# Shaping a helical minibinder against a ring-cleavage dioxygenase

The target is an intradiol ring-cleavage dioxygenase from Pseudomonadota: MPALWLGPRAQPNTIRRPTPAQTEGPFYPVVFPKDSDHDLLRNGALSYAEGQSAWVEGSVSDLAGKPVAGAQVEIWQCDHSGHYHHPGDGDRADTRFQGFGRVTAGADGSYRFRTLRPVAYTGRAPHIHVKVKLGPRELLTTQLYVAGDPGNASDFSWRRLDQAGRAALTVPFSAGSDGLRARFPIVLAL

The starting design is a 63-residue minibinder: QRSPAEIMLEELIAALKEIIEESARSGDMSEEEMLELEELLERAMAALEQARERRRRRRRRFQ

Modelled complex:
């Protein structure tokens, strides 16, 4: 008996599941904005003050838990009024909202964005789109959802996930010292 | 009053949802194929919203 490793649960972190893929959707940018940094609440000199501000942060790691340094993490989401910066959505998003961000994961795999708690887009629960690349490779396209949002149970994409997938993609947006905070770890099958 | 485009898109969306549900139940499609159907569904839903918005803008212009 390997009691030295605390019995049946001694290896909860050795069974890592890849973050499930989800659709890109129709609004991935056709032309990336000039300001595409981590701070979606600033677009150049413009500041966006609508909605509930949030830090979305986490890490990018492989199935063994090793950081995937240098991975590019991208997010995109509608503005507080439910509009994307995209011709397919009429380019109606508020020009003060950056709407897309891209960062490079640090040596420890860490990443963070300053953005909004997402709001619903017609027919969809509140969500943020996420894409992870490494050089020319697209490693993952997925979406994160807000824990406790009543729209999740009726969202087609959320419903199709199994229980583990829902747990992996559904995150709490909790009060923090500087707006809300959400943690979204990303696990890649490399 | 809904446009012909809106009616067509509503019907397409309903059909896609039914196909996806049946395929998930039967297990006949790969995960990649299911994601492709879901992409199409999301594009149809976006197109429906745009058609509804065009109708709303026309109403405002005539008032």
């Amino acid at each position: 008996m390997p009691a030295l490793w605390l019995g049946p649960r001694a290896q909860p972190n050795t069974i890592r599941r890849p973050t499930p893929a989800q659709t890109e959707g129709p609004f991935y940018p056709v032309v990336f904005p000039k300001d595409s940094d981590h701070d979606l609440l600033r677009n150049g000199a413009l500041s966006y003050a609508e909605g509930q501000s949030a830090w979305v942060e986490g890490s990018v790691s492989d199935l063994a838990g090793k950081p995937v340094a240098g991975a590019q993490v991208e997010i995109w989401q509608c503005d507080h009024s439910g509009h994307y910066h995209h011709p397919g959505d009429g380019d109606r998003a508020d020009t003060r909202f950056q709407g897309f961000g891209r960062v490079t994961a640090g040596a420890d795999g860490s990443y963070r964005f300053r953005t909004l708690r997402p709001v619903a887009y017609t027919g969809r629960a509140p969500h943020i789109h996420v894409k992870v690349k490494l050089g020319p490779r697209e490693l993952l396209t997925t979406q994160l959802y807000v824990a406790g949002d009543p729209g999740n149970a009726s969202d087609f994409s959320w419903r199709r996930l199994d229980q583990a997938g829902r747990a992996a993609l559904t995150v709490p947006f909790s009060a923090g010292s500087d707006g809300l905070r959400a943690r979204f770890p990303i696990v890649l099958a490399l | 009053q809904r446009s012909p485009a809106e009616i067509m898109l509503e019907e397409l969306i309903a059909a896609l949802k039914e196909i996806i549900e049946e395929s998930a139940r039967s297990g006949d499609m790969s995960e990649e194929e299911m994601l492709e159907l879901e992409e199409l569904l999301e594009r149809a839903m976006a197109a429906l919203e745009q058609a509804r918005e065009r109708r709303r803008r026309r109403r405002r212009r005539f008032q």

The site on the target combines a helix carrying Phe156 and Arg160 with three loops, around Pro26, Asp89 and Thr122. The binder lays its second helix across them, while its first helix reaches Phe156. All structures and outcomes here come from computational prediction, and none has been tested at the bench.

Each round makes swaps in the template, the best design so far. Swapped residues always belong to the binder, and residues numbered above 63 always belong to the target.

## The second helix and the Pro26 loop

Round 1: What does Leu35→Met + Glu38→Met + Arg43→Phe do? Leu35 rests on target Ala21 and Gln22, Glu38 touches Phe156 and forms a salt bridge with Arg160, and Arg43 lies against target Pro26.

Result: The prediction is essentially level, and the template stays. Met35 adds target Thr23, Met38 adds Ser157 but gives up the salt bridge, and Phe43 still meets the proline. Gains and losses may cancel.

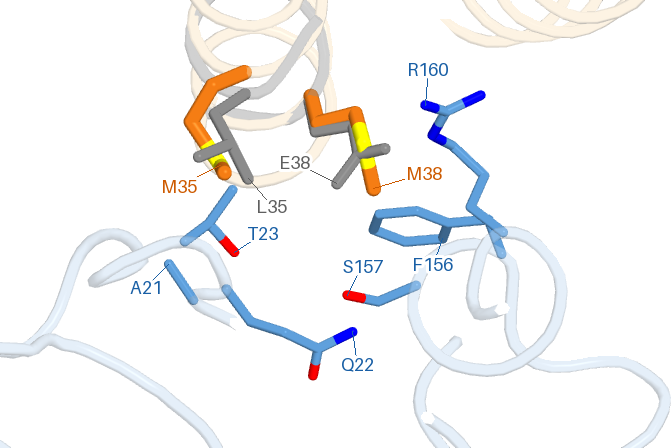
Leu35→Met + Glu38→Met near target Gln22, Phe156 and Arg160, with old side chains gray, new ones orange and target residues blue. Dashes in these pictures mark polar contacts in a single prediction; only those that persist from model to model count as bonds in the text.

Round 2: How about Ile20→Thr + Glu49→Leu? Ile20 sits against Phe156, and Glu49 against Thr122.

Result: The variant comes out far behind in the prediction, with no reliable placement on the target. Shrinking a greasy contact with Phe156 could be responsible, as could putting leucine beside a polar loop.

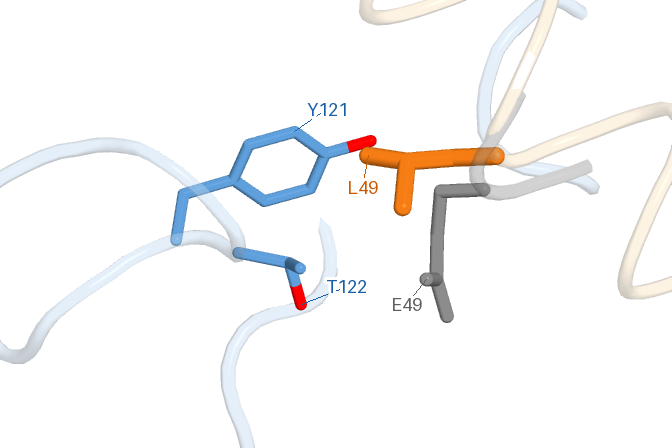
Glu49→Leu beside target Tyr121 and Thr122.

Round 3: What follows from Arg43→His + Met45→Pro? Arg43 contacts target Pro26, and Met45 covers Gly123.

Result: It underperforms badly in silico, and its position on the target is uncertain. Proline is the likelier culprit, since it breaks backbone hydrogen bonding within a helix.

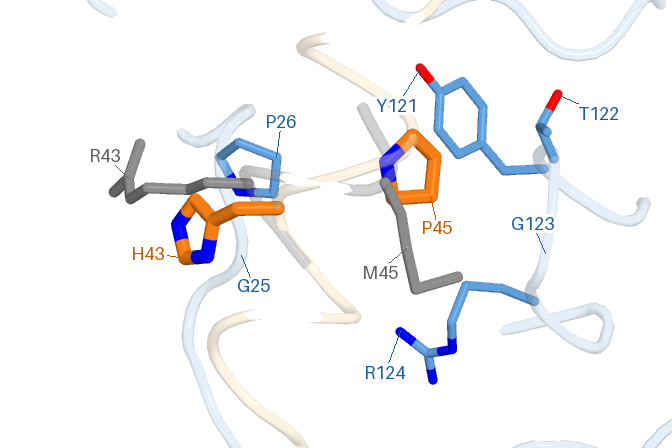
Arg43→His + Met45→Pro with target Pro26 and the loop around Gly123.

Round 4: Where does Glu38→Phe + Glu39→Ala lead? Glu38 pairs with Arg160, while Glu39 touches target Thr23 and hydrogen-bonds to the backbone of target Glu24 and Gly25.

Result: This pair lands far behind in the prediction, without a dependable docked structure. Removing both sets of polar interactions at once may be too costly.

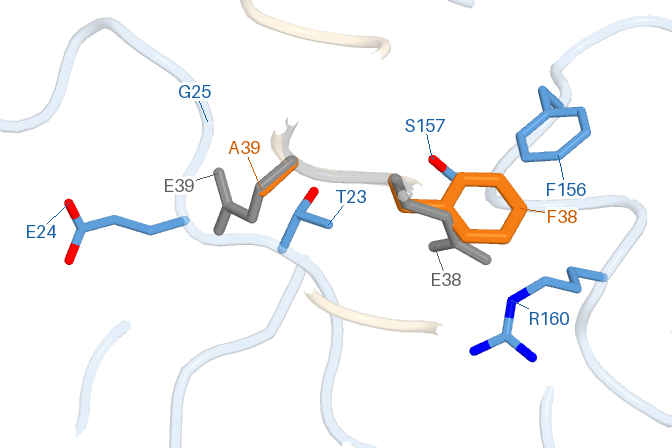
Glu38→Phe + Glu39→Ala, overlaid on the template's pose, near target Glu24, Gly25, Phe156 and Arg160.

Round 5: What happens with Glu39→Asp + Leu41→Ile? Glu39 holds those backbone hydrogen bonds, and Leu41 leans on Phe156.

Result: The design underperforms by a wide margin in silico. Asp39 only grazes target Thr23 and Gly25, while Ile41 keeps Phe156. Aspartate seems too short for the hydrogen bonds, and both new residues are poorer helix formers.

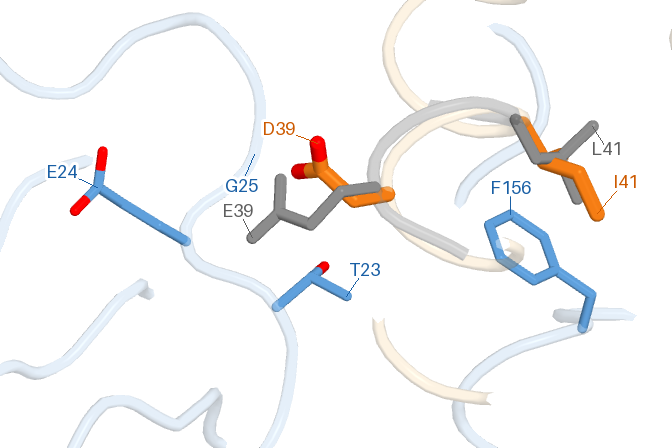
Glu39→Asp + Leu41→Ile with target Thr23, Gly25 and Phe156.

Round 6: How does Glu39→Lys + Glu49→Ser fare? The first glutamate grips the target's Pro26 loop, and the second touches Thr122.

Result: It comes out behind in the prediction. Ser49 meets Tyr121 and Thr122, but Lys39 finds no lasting partner, and binder Glu42 loses its salt bridge to Arg124. Those losses suggest that the charge reversal is at fault.

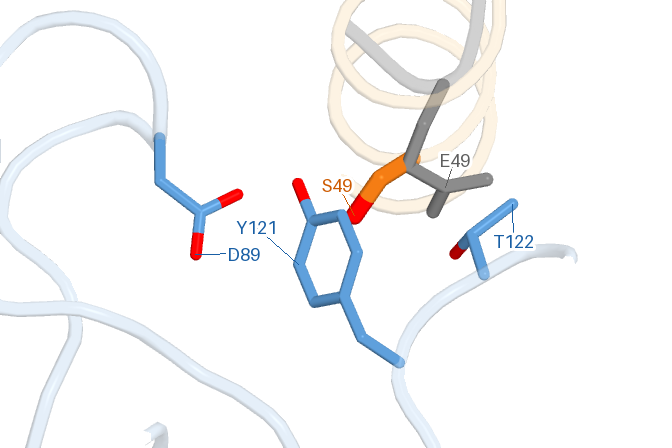
Glu49→Ser near target Asp89, Tyr121 and Thr122.

Round 7: What about Glu42→Asp + Glu49→Ser? Glu42 hydrogen-bonds to target Thr23 and Ser157 and pairs with Arg124, while Glu49 rests on Thr122.

Result: The variant outperforms in silico and becomes the template. Asp42 keeps the hydrogen bond to target Thr23 and meets target Gly25, and Ser49 stays on Thr122. Elsewhere, binder Glu21, Met45 and Glu53 gain contacts with Phe156, Arg124 and Arg92, respectively. Shorter side chains may let the binder settle closer.

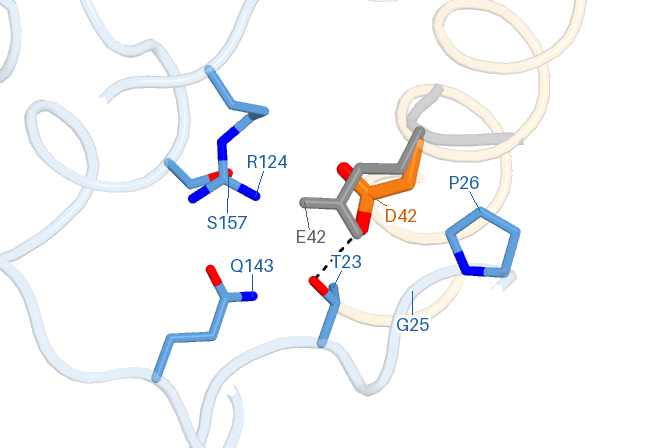
Glu42→Asp among target Thr23, Gly25, Arg124 and Ser157.

Round 8: What comes of Glu39→Ser + Asp42→Glu? Glu39 still bonds to the loop backbone, and Asp42 to target Thr23.

Result: The prediction puts this one behind. Ser39 merely brushes target Thr23. Glu42 bridges to Arg124 again, but binder Lys17, Ile20 and Glu21 all leave Phe156, perhaps because the longer acid shifts the binder's seating.

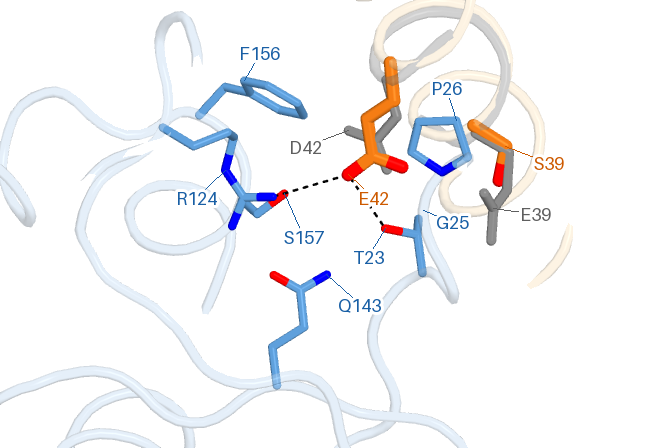
Glu39→Ser + Asp42→Glu near target Thr23, Arg124 and Phe156.

## The Asp89 loop and its neighbors

Round 9: What does Ala24→Arg + Ser49→Arg change? Ala24 hardly reaches Arg160, and Ser49 sits on Thr122.

Result: It falls far behind in the prediction. Arg49 gains a salt bridge to Asp89, a hydrogen bond to the Gly82 backbone and contact with Tyr121. However, it lies close to Arg92, and binder Arg24 presses on Arg160. Repulsion between positive charges plausibly outweighs the new bonds.

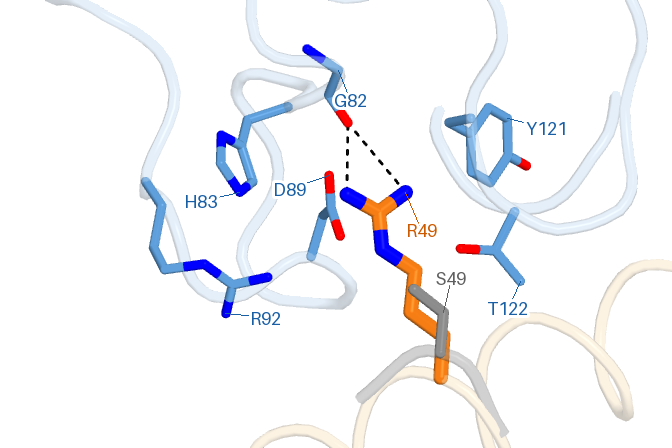
Ser49→Arg among target Gly82, Asp89, Arg92 and Tyr121.

Round 10: How does Glu39→Ser + Arg43→Tyr + Gln50→Met compare? Glu39 makes its backbone hydrogen bonds, Arg43 now only skims target Pro26, and Gln50 touches Asp89.

Result: The trio comes out ahead in the prediction and is carried forward. Tyr43 rests on target Pro26, and Met50 spreads across Gly88, Asp89 and Gly90. Aromatic rings suit proline, and flexible methionine can follow a glycine-rich surface. Together they may compensate for Ser39, which scarcely contacts the target.

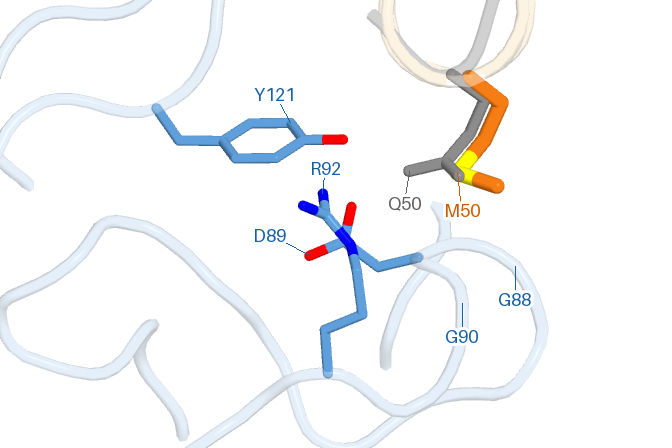
Gln50→Met against target Gly88, Asp89 and Gly90.

## Around Phe156

Round 11: What is the effect of Lys17→Glu + Glu21→Gly + Tyr43→Met? The first two residues flank Phe156, and Tyr43 covers target Pro26.

Result: In silico, it underperforms heavily. Binder Glu17 and Gly21 hardly reach Phe156, and Met43 has no stable contact. Uncovering two nonpolar patches is a likely cause, and glycine may also loosen the first helix.

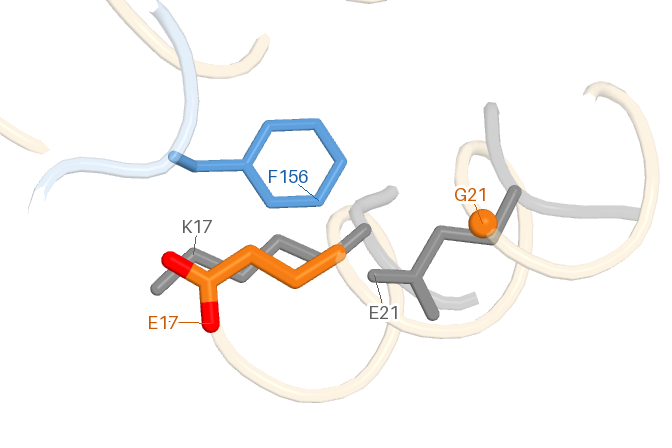
Lys17→Glu + Glu21→Gly beside target Phe156.

Round 12: How about Leu41→Phe + Ala46→Leu? Leu41 meets Phe156, and Ala46 tucks against target Pro26 and Phe27.

Result: The prediction leaves it far behind. Both positions keep their partners, but binder Met45, Ser49 and Met50 lose Gly123, Thr122 and Gly88, respectively. The added bulk probably props the helix away from the loops.

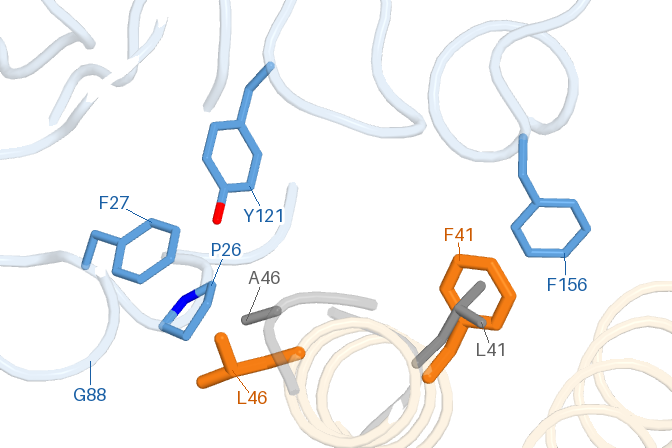
Leu41→Phe + Ala46→Leu with target Pro26, Phe27 and Phe156.

Round 13: Where does Leu41→Tyr + Tyr43→Trp land? The outgoing residues lie on target Phe156 and Pro26, respectively.

Result: It underperforms sharply in silico. The new rings hold the same partners, while binder Ile20 loses Arg160 and Met45 loses Gly123. Crowding is again a reasonable guess.

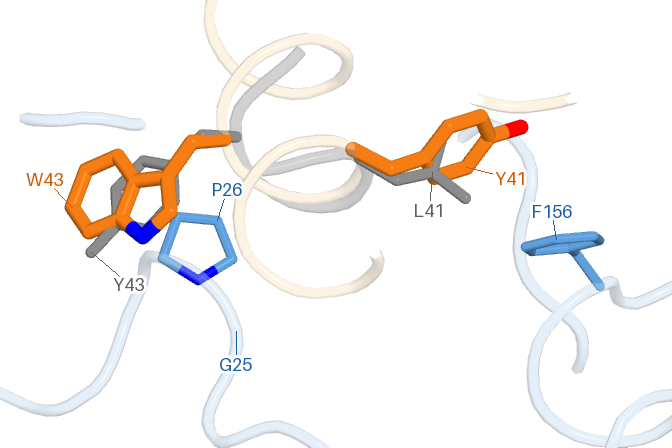
Leu41→Tyr + Tyr43→Trp near target Gly25, Pro26 and Phe156.

Round 14: What happens with Lys17→Ile + Ala24→Glu? Lys17 lies along Phe156, and Ala24 sits at the edge of Arg160's reach.

Result: This variant comes out behind in the prediction. Ile17 keeps Phe156, and binder Glu24 gains a salt bridge with Arg160, though Met50 slips off Gly88. The contacts offer no clear explanation.

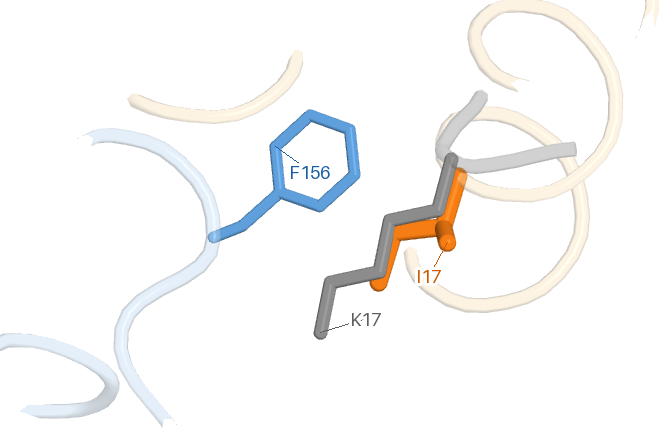
Lys17→Ile next to target Phe156.

## From Phe27 across to Arg160

Round 15: What does Glu21→Arg + Leu35→Arg + Ala46→Thr bring? Glu21 touches Phe156, Leu35 touches target Gln22, and Ala46 faces target Pro26 and Phe27.

Result: It trails far behind in the prediction, and no trustworthy arrangement emerges. The extra positive charge may clash with this arginine-rich site, and threonine may crowd the alanine's space.

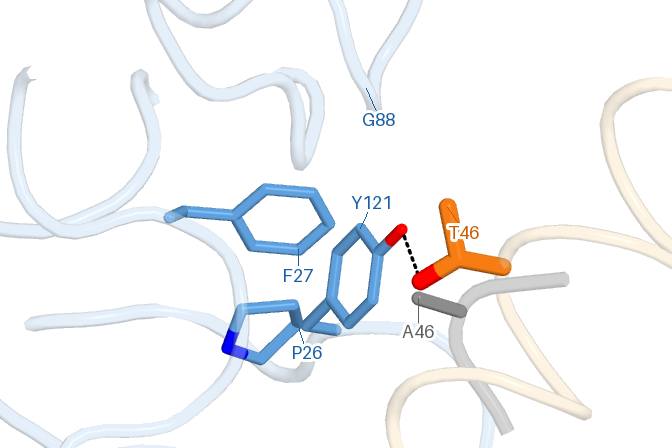
Ala46→Thr beside target Pro26 and Phe27.

Round 16: How does Lys17→Ile + Ser49→Thr + Met50→Tyr do? These residues contact Phe156, Thr122 and the stretch from Gly88 to Gly90, in that order.

Result: The combination underperforms in silico. Ile17 and Thr49 keep their partners, but Tyr50 makes no consistent contact, and binder Ala46 loses target Phe27. A rigid ring may follow the loop less well than methionine.

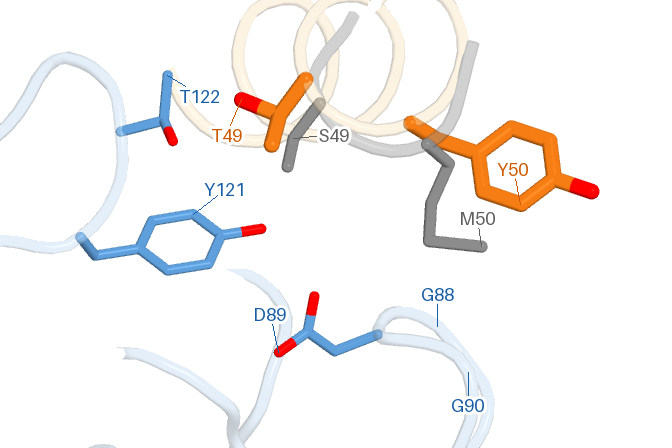
Ser49→Thr + Met50→Tyr near target Gly88, Asp89, Gly90 and Thr122.

Round 17: What about Ala46→Trp + Met50→Gln? Ala46 sits on target Pro26 and Phe27, and Met50 spans the Asp89 loop.

Result: The pair comes out behind in the prediction. Trp46 keeps target Phe27 and hydrogen-bonds to the Gly88 backbone but leaves the proline, and Gln50 only grazes Asp89. The new bond apparently does not repay the lost packing.

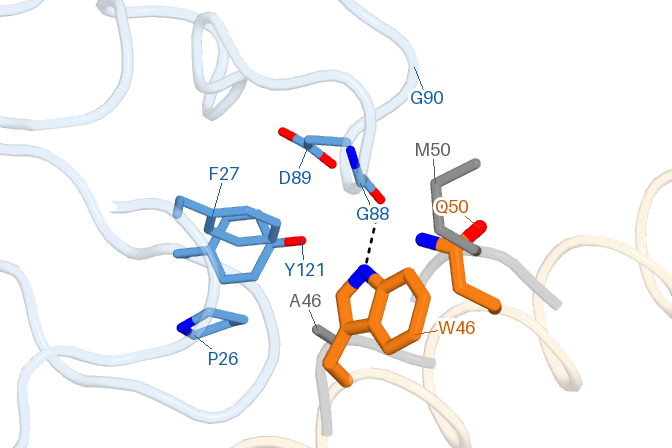
Ala46→Trp + Met50→Gln among target Pro26, Phe27, Gly88 and Asp89.

Round 18: What follows from Ala24→Asn + Leu41→Ala? Ala24 makes only glancing contact with Arg160, and Leu41 rests on Phe156.

Result: It outperforms in silico and takes over as the template. Asn24 lies against Arg160, and Ala41 still touches Phe156. Binder Glu31 and Met34 regain Arg160 and Glu38 regains Phe156, although some contacts go, including Met50's with Gly88. Alanine may give Phe156 room to nestle in, but neither swap is tested alone.

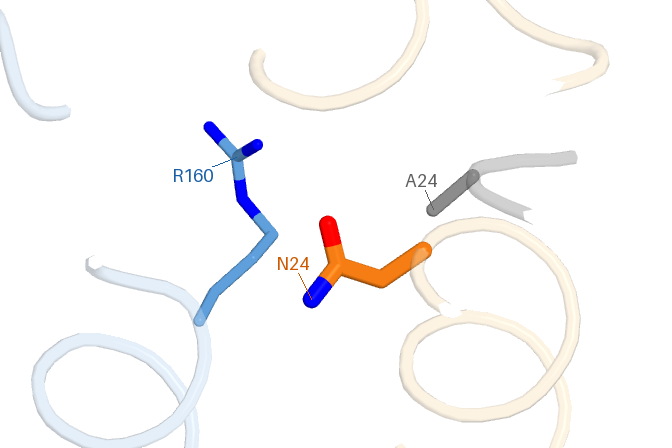
Ala24→Asn beside target Arg160.

## The whole interface

The best design carries Ala24→Asn + Glu39→Ser + Leu41→Ala + Glu42→Asp + Arg43→Tyr + Glu49→Ser + Gln50→Met. It comes out far ahead of the start in the prediction, with a confidently modelled interface.

Its sequence is: QRSPAEIMLEELIAALKEIIEESNRSGDMSEEEMLELESLADYAMAALSMARERRRRRRRRFQ

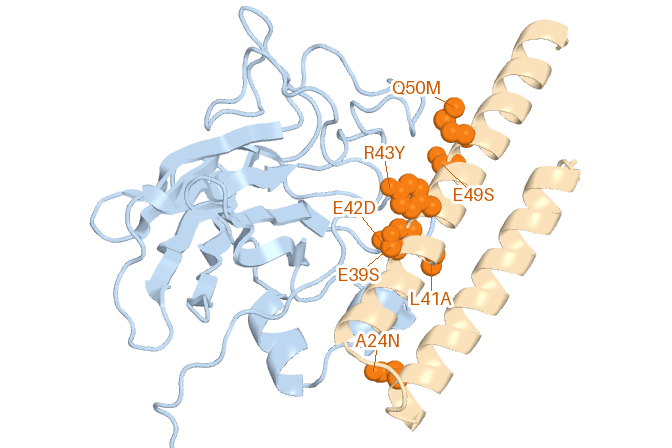
The final complex, with the target pale blue, the binder pale orange and side chains that differ from the start as orange spheres.

What does this target want? Every round combines swaps, so preferences at single positions remain inferences.

At the center, the predictions favor small binder side chains: alanine at 41 against Phe156, alanine at 46 against target Pro26 and Phe27, and aspartate at 42 bonding to target Thr23 and Arg124. Serine suits 49, where it ends up hydrogen-bonding to Arg92 and Tyr121.

Around that center, they favor broad packing, with binder Tyr43 on the target's proline, Met45 on the Thr122 loop, Met50 along the Asp89 loop, and Lys17 and Ile20 on Phe156. Binder acids meet the target's arginines: Glu21 pairs with Arg159, Glu31 and Glu38 with Arg160, and Glu53 with Arg92. Neutral asparagine fits at binder position 24, and the hydrogen bonds from 39 appear dispensable when packing improves elsewhere.

The predictions argue against bulky or β-branched residues at binder positions 41 and 46, proline or glycine within the helices, and new arginines facing the target's own.